Biochemist: The target is a DUF2384 domain-containing protein from Actinomycetes, possibly just one domain of it: MPKAQEFLDADQVIKASLNALGEAIDSIHSPLPPAFARAIQAERNLHLQIDAEFGLLTSTEAGLRMGSRSRTPRNLASSARLAGRLLAIVRGNSAYYPAFQFGSDGQPLLVVKQLRKLAQDSHWSERGVIEWLMSPTTYLNDQRPVDRLASDPKSVIEAAELAWNASW

The starting binder is a nanobody, numbered sequentially rather than by an antibody scheme: QVQLQESGGGLVQAGGSLRLSCAASGSIDSIVVMGWYRQAPGKEREFVAGIDSDGNTYYADSVKGRFTISRDNDTVYLQMNSLKPEDTAVYYCAAVALGSGRSLDYDVYWGQGTQVTVSS

The predicted pose of the binder on its target:
Amino acid sequence: MPKAQEFLDADQVIKASLNALGEAIDSIHSPLPPAFARAIQAERNLHLQIDAEFGLLTSTEAGLRMGSRSRTPRNLASSARLAGRLLAIVRGNSAYYPAFQFGSDGQPLLVVKQLRKLAQDSHWSERGVIEWLMSPTTYLNDQRPVDRLASDPKSVIEAAELAWNASW
Amino acid sequence: QVQLQESGGGLVQAGGSLRLSCAASGSIDSIVVMGWYRQAPGKEREFVAGIDSDGNTYYADSVKGRFTISRDNDTVYLQMNSLKPEDTAVYYCAAVALGSGRSLDYDVYWGQGTQVTVSS
């Protein structure tokens, strides 16, 4: 009799299933429906992808990049985010700032504030904007908006207006 | 740390309806999904319904068409219609959060459970 399986609580089984599913979700019996498990894993994968490709800055790192000389550089980043100038991924009490949104002078790209305003008007979450930026779109000939964010911000805004205001 | 507070369980006749609520508090911005599991006496805890941060919903086959999960900010609801005696169980709210730091391990949080009893 497999006593160990009878004594595992649901918490341990869910965690084991998620950790096992990183690369082979369809071939593993999971206590989660496959689509639900894939949705959970996709959030982790997005974080890892942004960090590997561009970098994810802590609040302190973002504040220092923006030129803070304060003892609490994170306050500059959090203030900029509240003002709509930055996008963040939040984990617990921590905010992480994709590095792709900063210009060569260390300041947030102006297009980010425009995107945040448009997202607010279209009821898109901050997380949704970040995911959209990382995904190819037909409105940019199957290119990712993130790849044109600094170089052609006007086309990114036009693509967002089309993509987020579609009435389909 | 996430805390989950459940309410709405009770006794109902077959064919009836109940609405469960789960309010999340604490470090809720790290929650990736919330949902419901249930456990009948002598059985393993099983998935019932879930909702992610984008609003996509997921259901076990046994409840599809009868149960509806929804979210309003930090509170998740399970509307249970056309209840059957087989739906009798302790219902647990669950939340899956992505941990902070570089490891990004998953954490699972559970509510206390609320009894749902469907009499024939």

How does it sit?

Structural biologist: All structures and outcomes here are inferred from computed predictions, not measured. The binder's V33, F47 and Y58 gather around F36 on a target helix. Further along that helix, L98 and L104 of CDR3 cover the target's E43, R44, H47 and L48. CDR1 meets a target strand at V90 and R91, while framework residues reach the target's A10 and I14.

Biochemist: What does D107N in CDR3 do?

Structural biologist: It ranks lower than the start. The binder's D107 only grazes target K15, and the asparagine variant cannot be placed reliably. Losing a negative charge near a lysine may matter, but so faint a contact explains little.

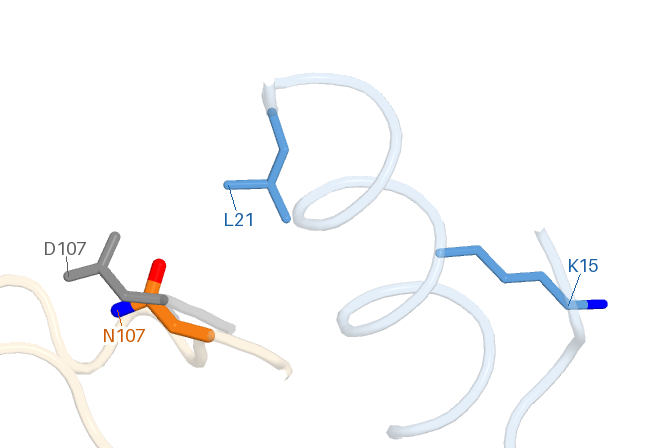
D107N is shown with the old side chain in gray, the new one in orange, and target residues K15 and L21 in blue. Only one of the repeated predictions is pictured each time, with dashes for its possible hydrogen bonds; the description keeps to bonds found in a majority of the models.

Biochemist: And L104I, in the same loop?

Structural biologist: Predicted affinity decreases. The leucine rests against the target's R44, H47 and L48, and its backbone hydrogen-bonds to R44. With isoleucine, no dependable pose emerges. Both are hydrophobic, so branching next to the backbone may be the difficulty.

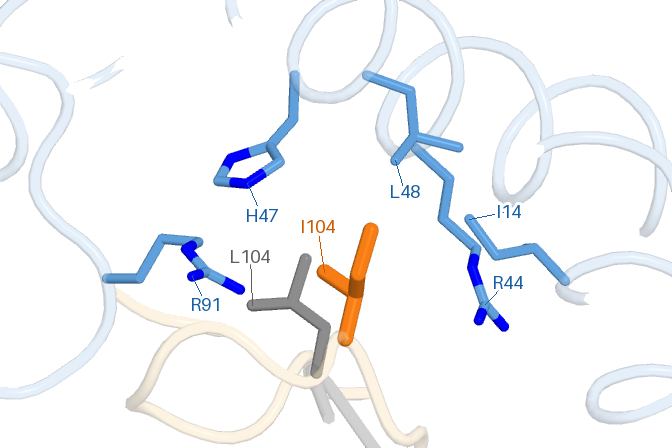
L104I is shown with target residues including R44, H47, L48 and R91.

Biochemist: What about L104H?

Structural biologist: It is predicted to be damaging, and the binding mode is again uncertain. A flat, polar ring probably substitutes poorly for leucine against target L48 and the aliphatic stem of R44.

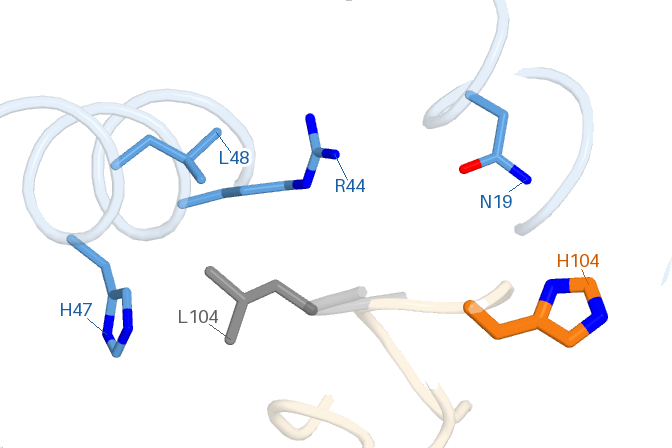
L104H is laid onto the earlier pose beside target R44, H47 and L48.

Biochemist: How does Y58W/D107W fare?

Structural biologist: The pair is inferior by the score. In the start, Y58 of CDR2 lies against target A35, F36 and A39, while the binder's D107 is peripheral. The tryptophans may be too bulky, but without a trustworthy pose or separate variants, I cannot blame either.

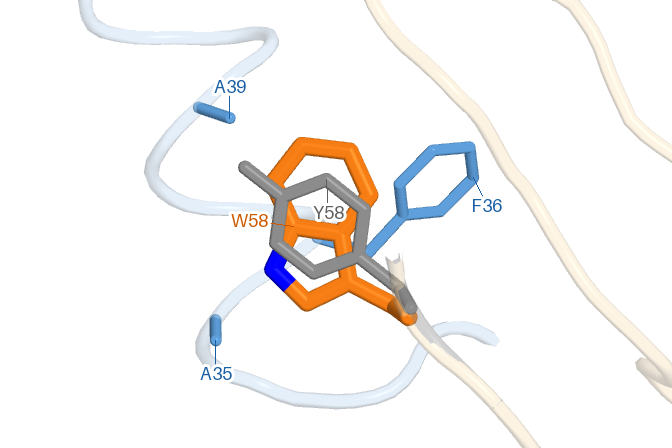
Y58W is overlaid on the earlier pose with target A35, F36 and A39.

Biochemist: And M34A/G99W, in CDR1 and CDR3?

Structural biologist: This ranks lower. The binder's M34 only brushes target F36, as its G99 does target R91, and the variant's placement is unresolved. That methionine usually points into a nanobody's core, so alanine might loosen the fold, though the tryptophan could equally be responsible.

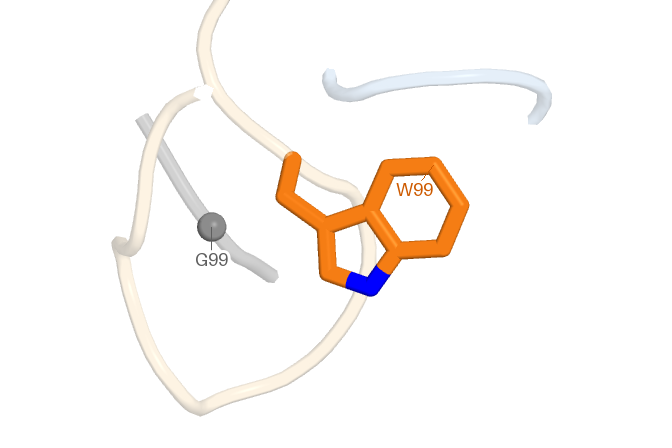
G99W is shown with no target residue near enough to draw.

Biochemist: What happens with L98V in CDR3?

Structural biologist: Predicted affinity falls. Leucine spans the gap between E43 and R44 on the target helix and R91 on the strand. Valine yields no reliable complex, perhaps because it is too short to reach both sides.

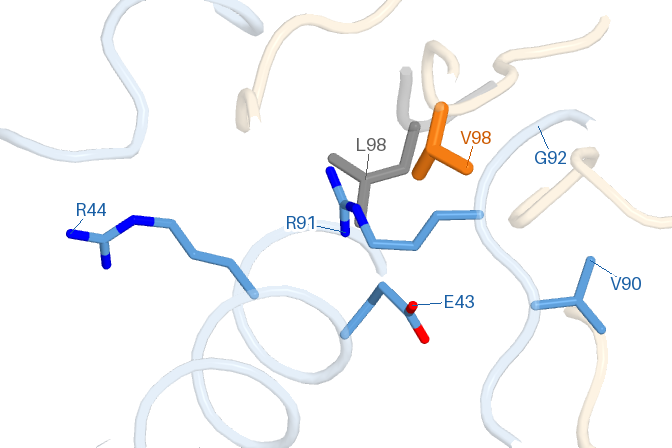
L98V appears among target E43, R44, V90, R91 and G92.

Biochemist: And G50K in CDR2?

Structural biologist: It is inferior by the score, so the start remains the incumbent. The glycine makes only marginal contact with target F36, and the lysine variant has no settled pose. A long, charged side chain would plausibly crowd this hydrophobic patch.

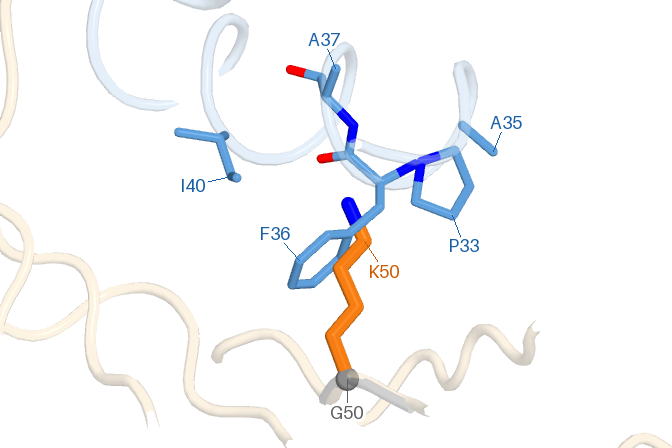
G50K is laid onto the earlier pose near target P33, F36 and I40.

Biochemist: What does G99L do?

Structural biologist: Predicted affinity increases greatly, and this becomes the incumbent. The leucine itself only skims target R91 and G92, but the binder repositions. Its V96 gains contact with target F36, S100 with target Y96, and Y106 with target L32. Meanwhile its V33, Y37 and Y106 leave target I40, I14 and L18, respectively.

The leucine's own contacts do not explain so large a gain. Replacing a flexible glycine may favor a CDR3 shape that fits better. That need not hold for any large residue, since tryptophan here ranked lower, albeit alongside M34A.

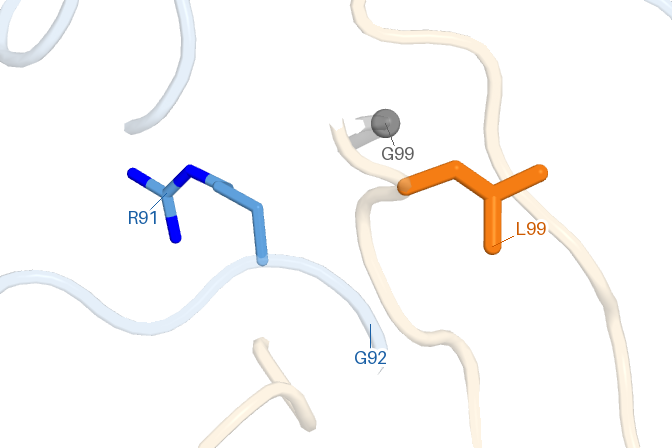
G99L is shown beside target R91 and G92.

Biochemist: On that background, what about L98F?

Structural biologist: It is superior by the score and is carried forward with G99L. Phenylalanine keeps the contacts with target E43, R44 and R91 and the main-chain hydrogen bond with G92, and it also reaches H47. The ring probably fills the space between helix and strand more fully, which fits valine's poorer result.

The pose moves again. The binder's S27 meets target G92, and its S100 trades packing against target R91 and Y96 for hydrogen bonds to the backbone of R91 and N93. The binder's V96 loses target F36.

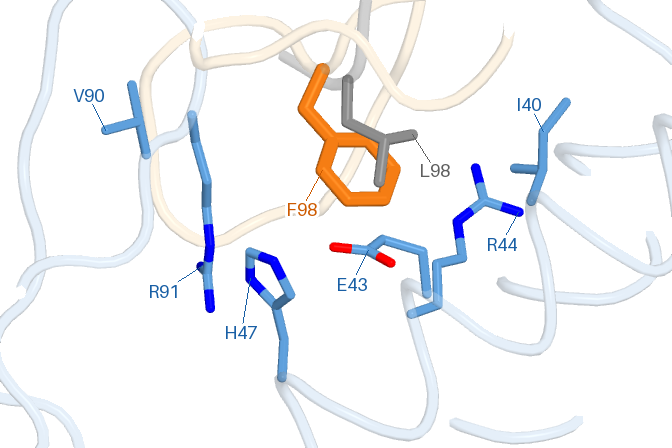
L98F is shown with target residues including E43, R44, H47 and R91.

Biochemist: How about S30A/D52L, in CDR1 and CDR2?

Structural biologist: That step ranks lower than the incumbent. Alanine keeps serine's contacts with target V90, R91 and G92, and leucine adds target F36 to the aspartate's contact with A39. However, the binder shifts, and target R127 loses both its packing with binder S53 and its salt bridge with binder D54. Those losses may outweigh the added packing and the relief of a like-charge approach between binder D29 and target E126. Neither substitution is isolated.

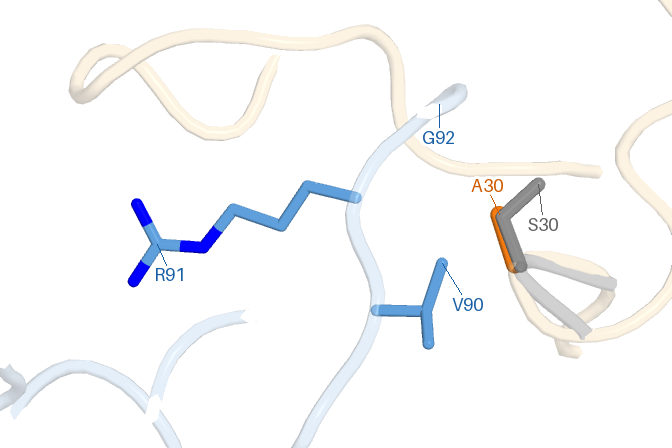
S30A is shown near target V90, R91 and G92, with the old binder laid onto the new pose.

Biochemist: And Y58F/S100D?

Structural biologist: The pair is predicted to be advantageous, and both join the incumbent. The binder's F58 touches target A35 just as the tyrosine does, without the hydroxyl. In CDR3, serine's hydrogen bonds to the backbone of target R91 and N93 give way to aspartate's bonds to the backbone of N93 and S94 and the S94 side chain. The aspartate also rests against target G92, while binder G101 loses its backbone bond to target Y96.

A carboxylate suits a turn offering backbone amides and a hydroxyl, but the credit belongs to the two substitutions together.

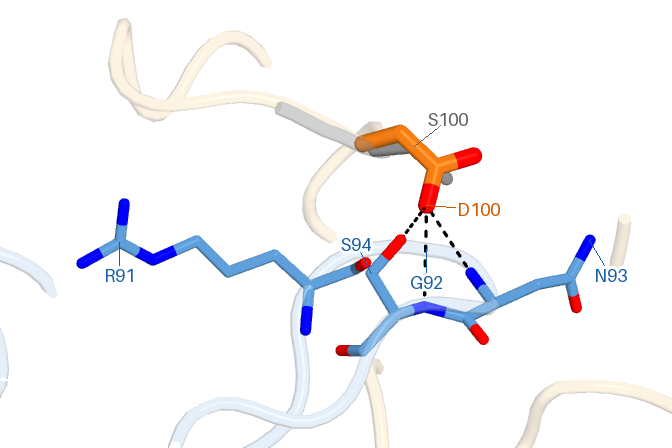
S100D appears beside target R91, G92, N93 and S94.

Biochemist: What does S30Y do?

Structural biologist: Predicted affinity decreases sharply. The small serine nestles against target V90, R91 and G92, whereas the tyrosine variant cannot be positioned with confidence. There is probably no room for a ring so close to the strand.

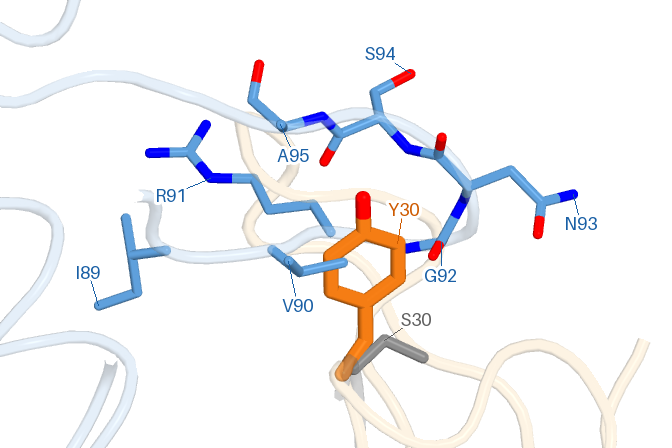
S30Y is overlaid on the earlier pose along target residues I89 to A95.

Biochemist: And S27W/S30G, both in CDR1?

Structural biologist: Together they are inferior by the score. At binder position 27, a hydrogen bond to target N93 is replaced by packing against G92 and N93. Glycine at position 30 retains only a light touch on target V90 and G92. Either the lost bond or the thinner strand contact could account for the decline.

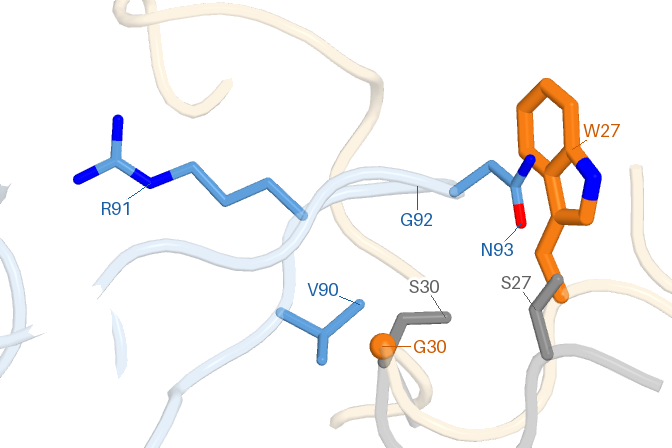
S27W and S30G are shown with target V90, R91, G92 and N93.

Biochemist: What about D54Q in CDR2?

Structural biologist: It ranks lower. The aspartate forms a salt bridge with target R127 but sits near the like-charged target E131. Glutamine contacts E131 and hydrogen-bonds to it, and binder Y37 gains a bond to the backbone of target P31. Yet the salt bridge goes, along with binder S53's contact with R127. Holding that arginine seems to matter more than easing the repulsion.

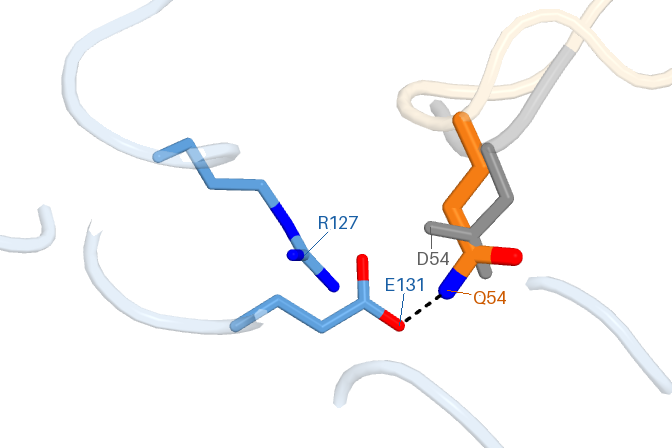
D54Q is shown with target R127 and E131.

Biochemist: How does S30N/R102P fare?

Structural biologist: It is predicted to be severely damaging. R102 in CDR3 forms salt bridges with target D51 and E61, whereas proline offers only a backbone hydrogen bond to target R91. The asparagine keeps target R91 and bonds to the G92 backbone, but leaves V90.

The binder's V32, Y37 and F98 gain packing, but its S27 loses the bond to target N93, D29 its salt bridge with target R81, and D52 its contact with target A39. Lost charge pairing is a likely cause, though the substitutions' effects cannot be separated.

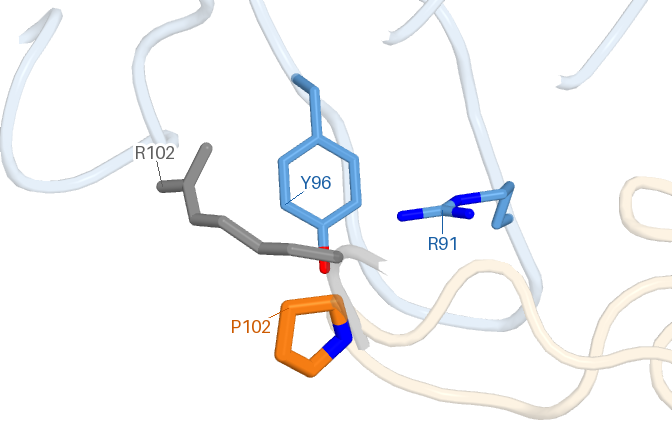
R102P is shown near target R91 and Y96, with the old binder laid onto the new pose.

Biochemist: And L104R?

Structural biologist: That ranks far lower. In the incumbent, the leucine contacts target R91 as well as R44, H47 and L48. Arginine gives no credible pose, and it would bring a positive charge beside two target arginines. Taken with isoleucine and histidine, this suggests that the site prefers both leucine's shape and its nonpolar character.

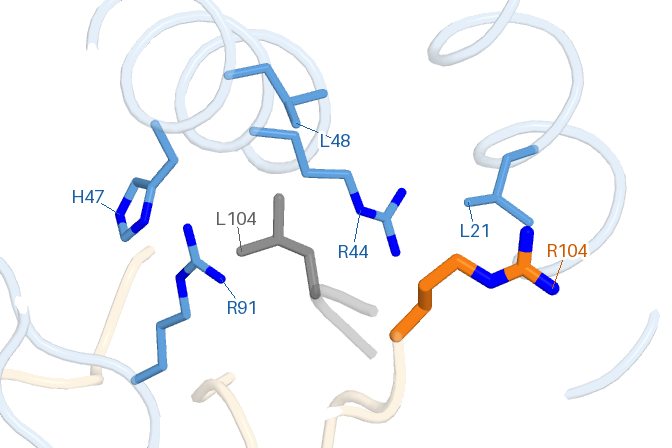
L104R is laid onto the earlier pose among target R44, H47, L48 and R91.

Biochemist: What does F98Y do?

Structural biologist: Predicted affinity drops steeply. The phenylalanine lies among target E43, R44, H47 and R91, and adding a hydroxyl leaves the complex poorly defined. The ring may already fill the space, so that the hydroxyl clashes or is buried without a suitable partner.

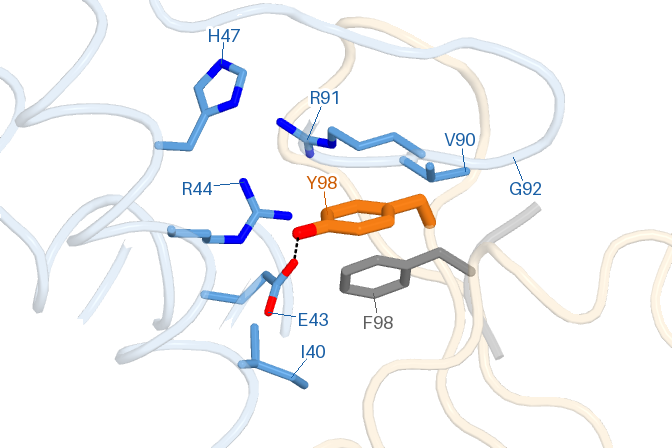
F98Y appears with target residues including E43, R44, H47 and R91.

Biochemist: Which design is best overall?

Structural biologist: The one carrying Y58F/L98F/G99L/S100D, which ranks far higher than the start and has a confidently predicted interface: QVQLQESGGGLVQAGGSLRLSCAASGSIDSIVVMGWYRQAPGKEREFVAGIDSDGNTFYADSVKGRFTISRDNDTVYLQMNSLKPEDTAVYYCAAVAFLDGRSLDYDVYWGQGTQVTVSS

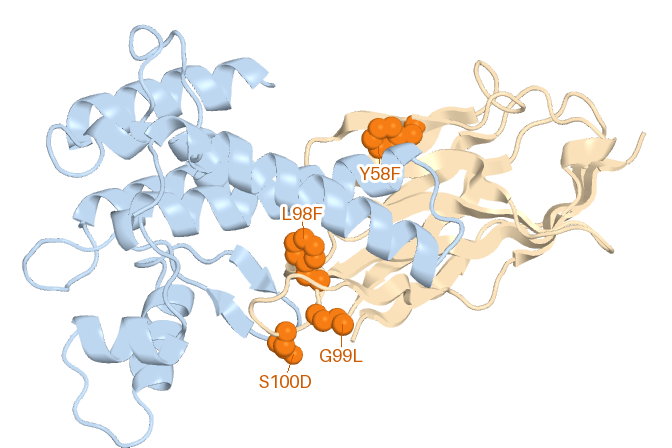
The whole complex is shown with the target in pale blue, the binder in pale orange, and the Y58F/L98F/G99L/S100D side chains as orange spheres.

Biochemist: So what does this target want from a binder?

Structural biologist: The predictions favor closely fitted nonpolar side chains between the target's helix and strand, around R44, H47 and R91: phenylalanine at binder position 98 and leucine at 104. They strongly prefer leucine to glycine at 99, possibly for loop shape. The target's hydrophobic stretch from L32 to I40 is covered by the binder's V33, F47, F58, V96 and Y106.

Around that core, they favor polar partners: binder D100, in company with F58, at the target's N93 and S94; binder D54 against target R127; and binder R102 against target D51 and E61. No variant replacing the binder's small S30 improves on its incumbent.

They argue against shortening the side chain at binder position 98 or adding a hydroxyl to its ring, against beta-branching or polarity at 104, against bulk at 30 or lysine at 50, and against giving up salt bridges for extra packing.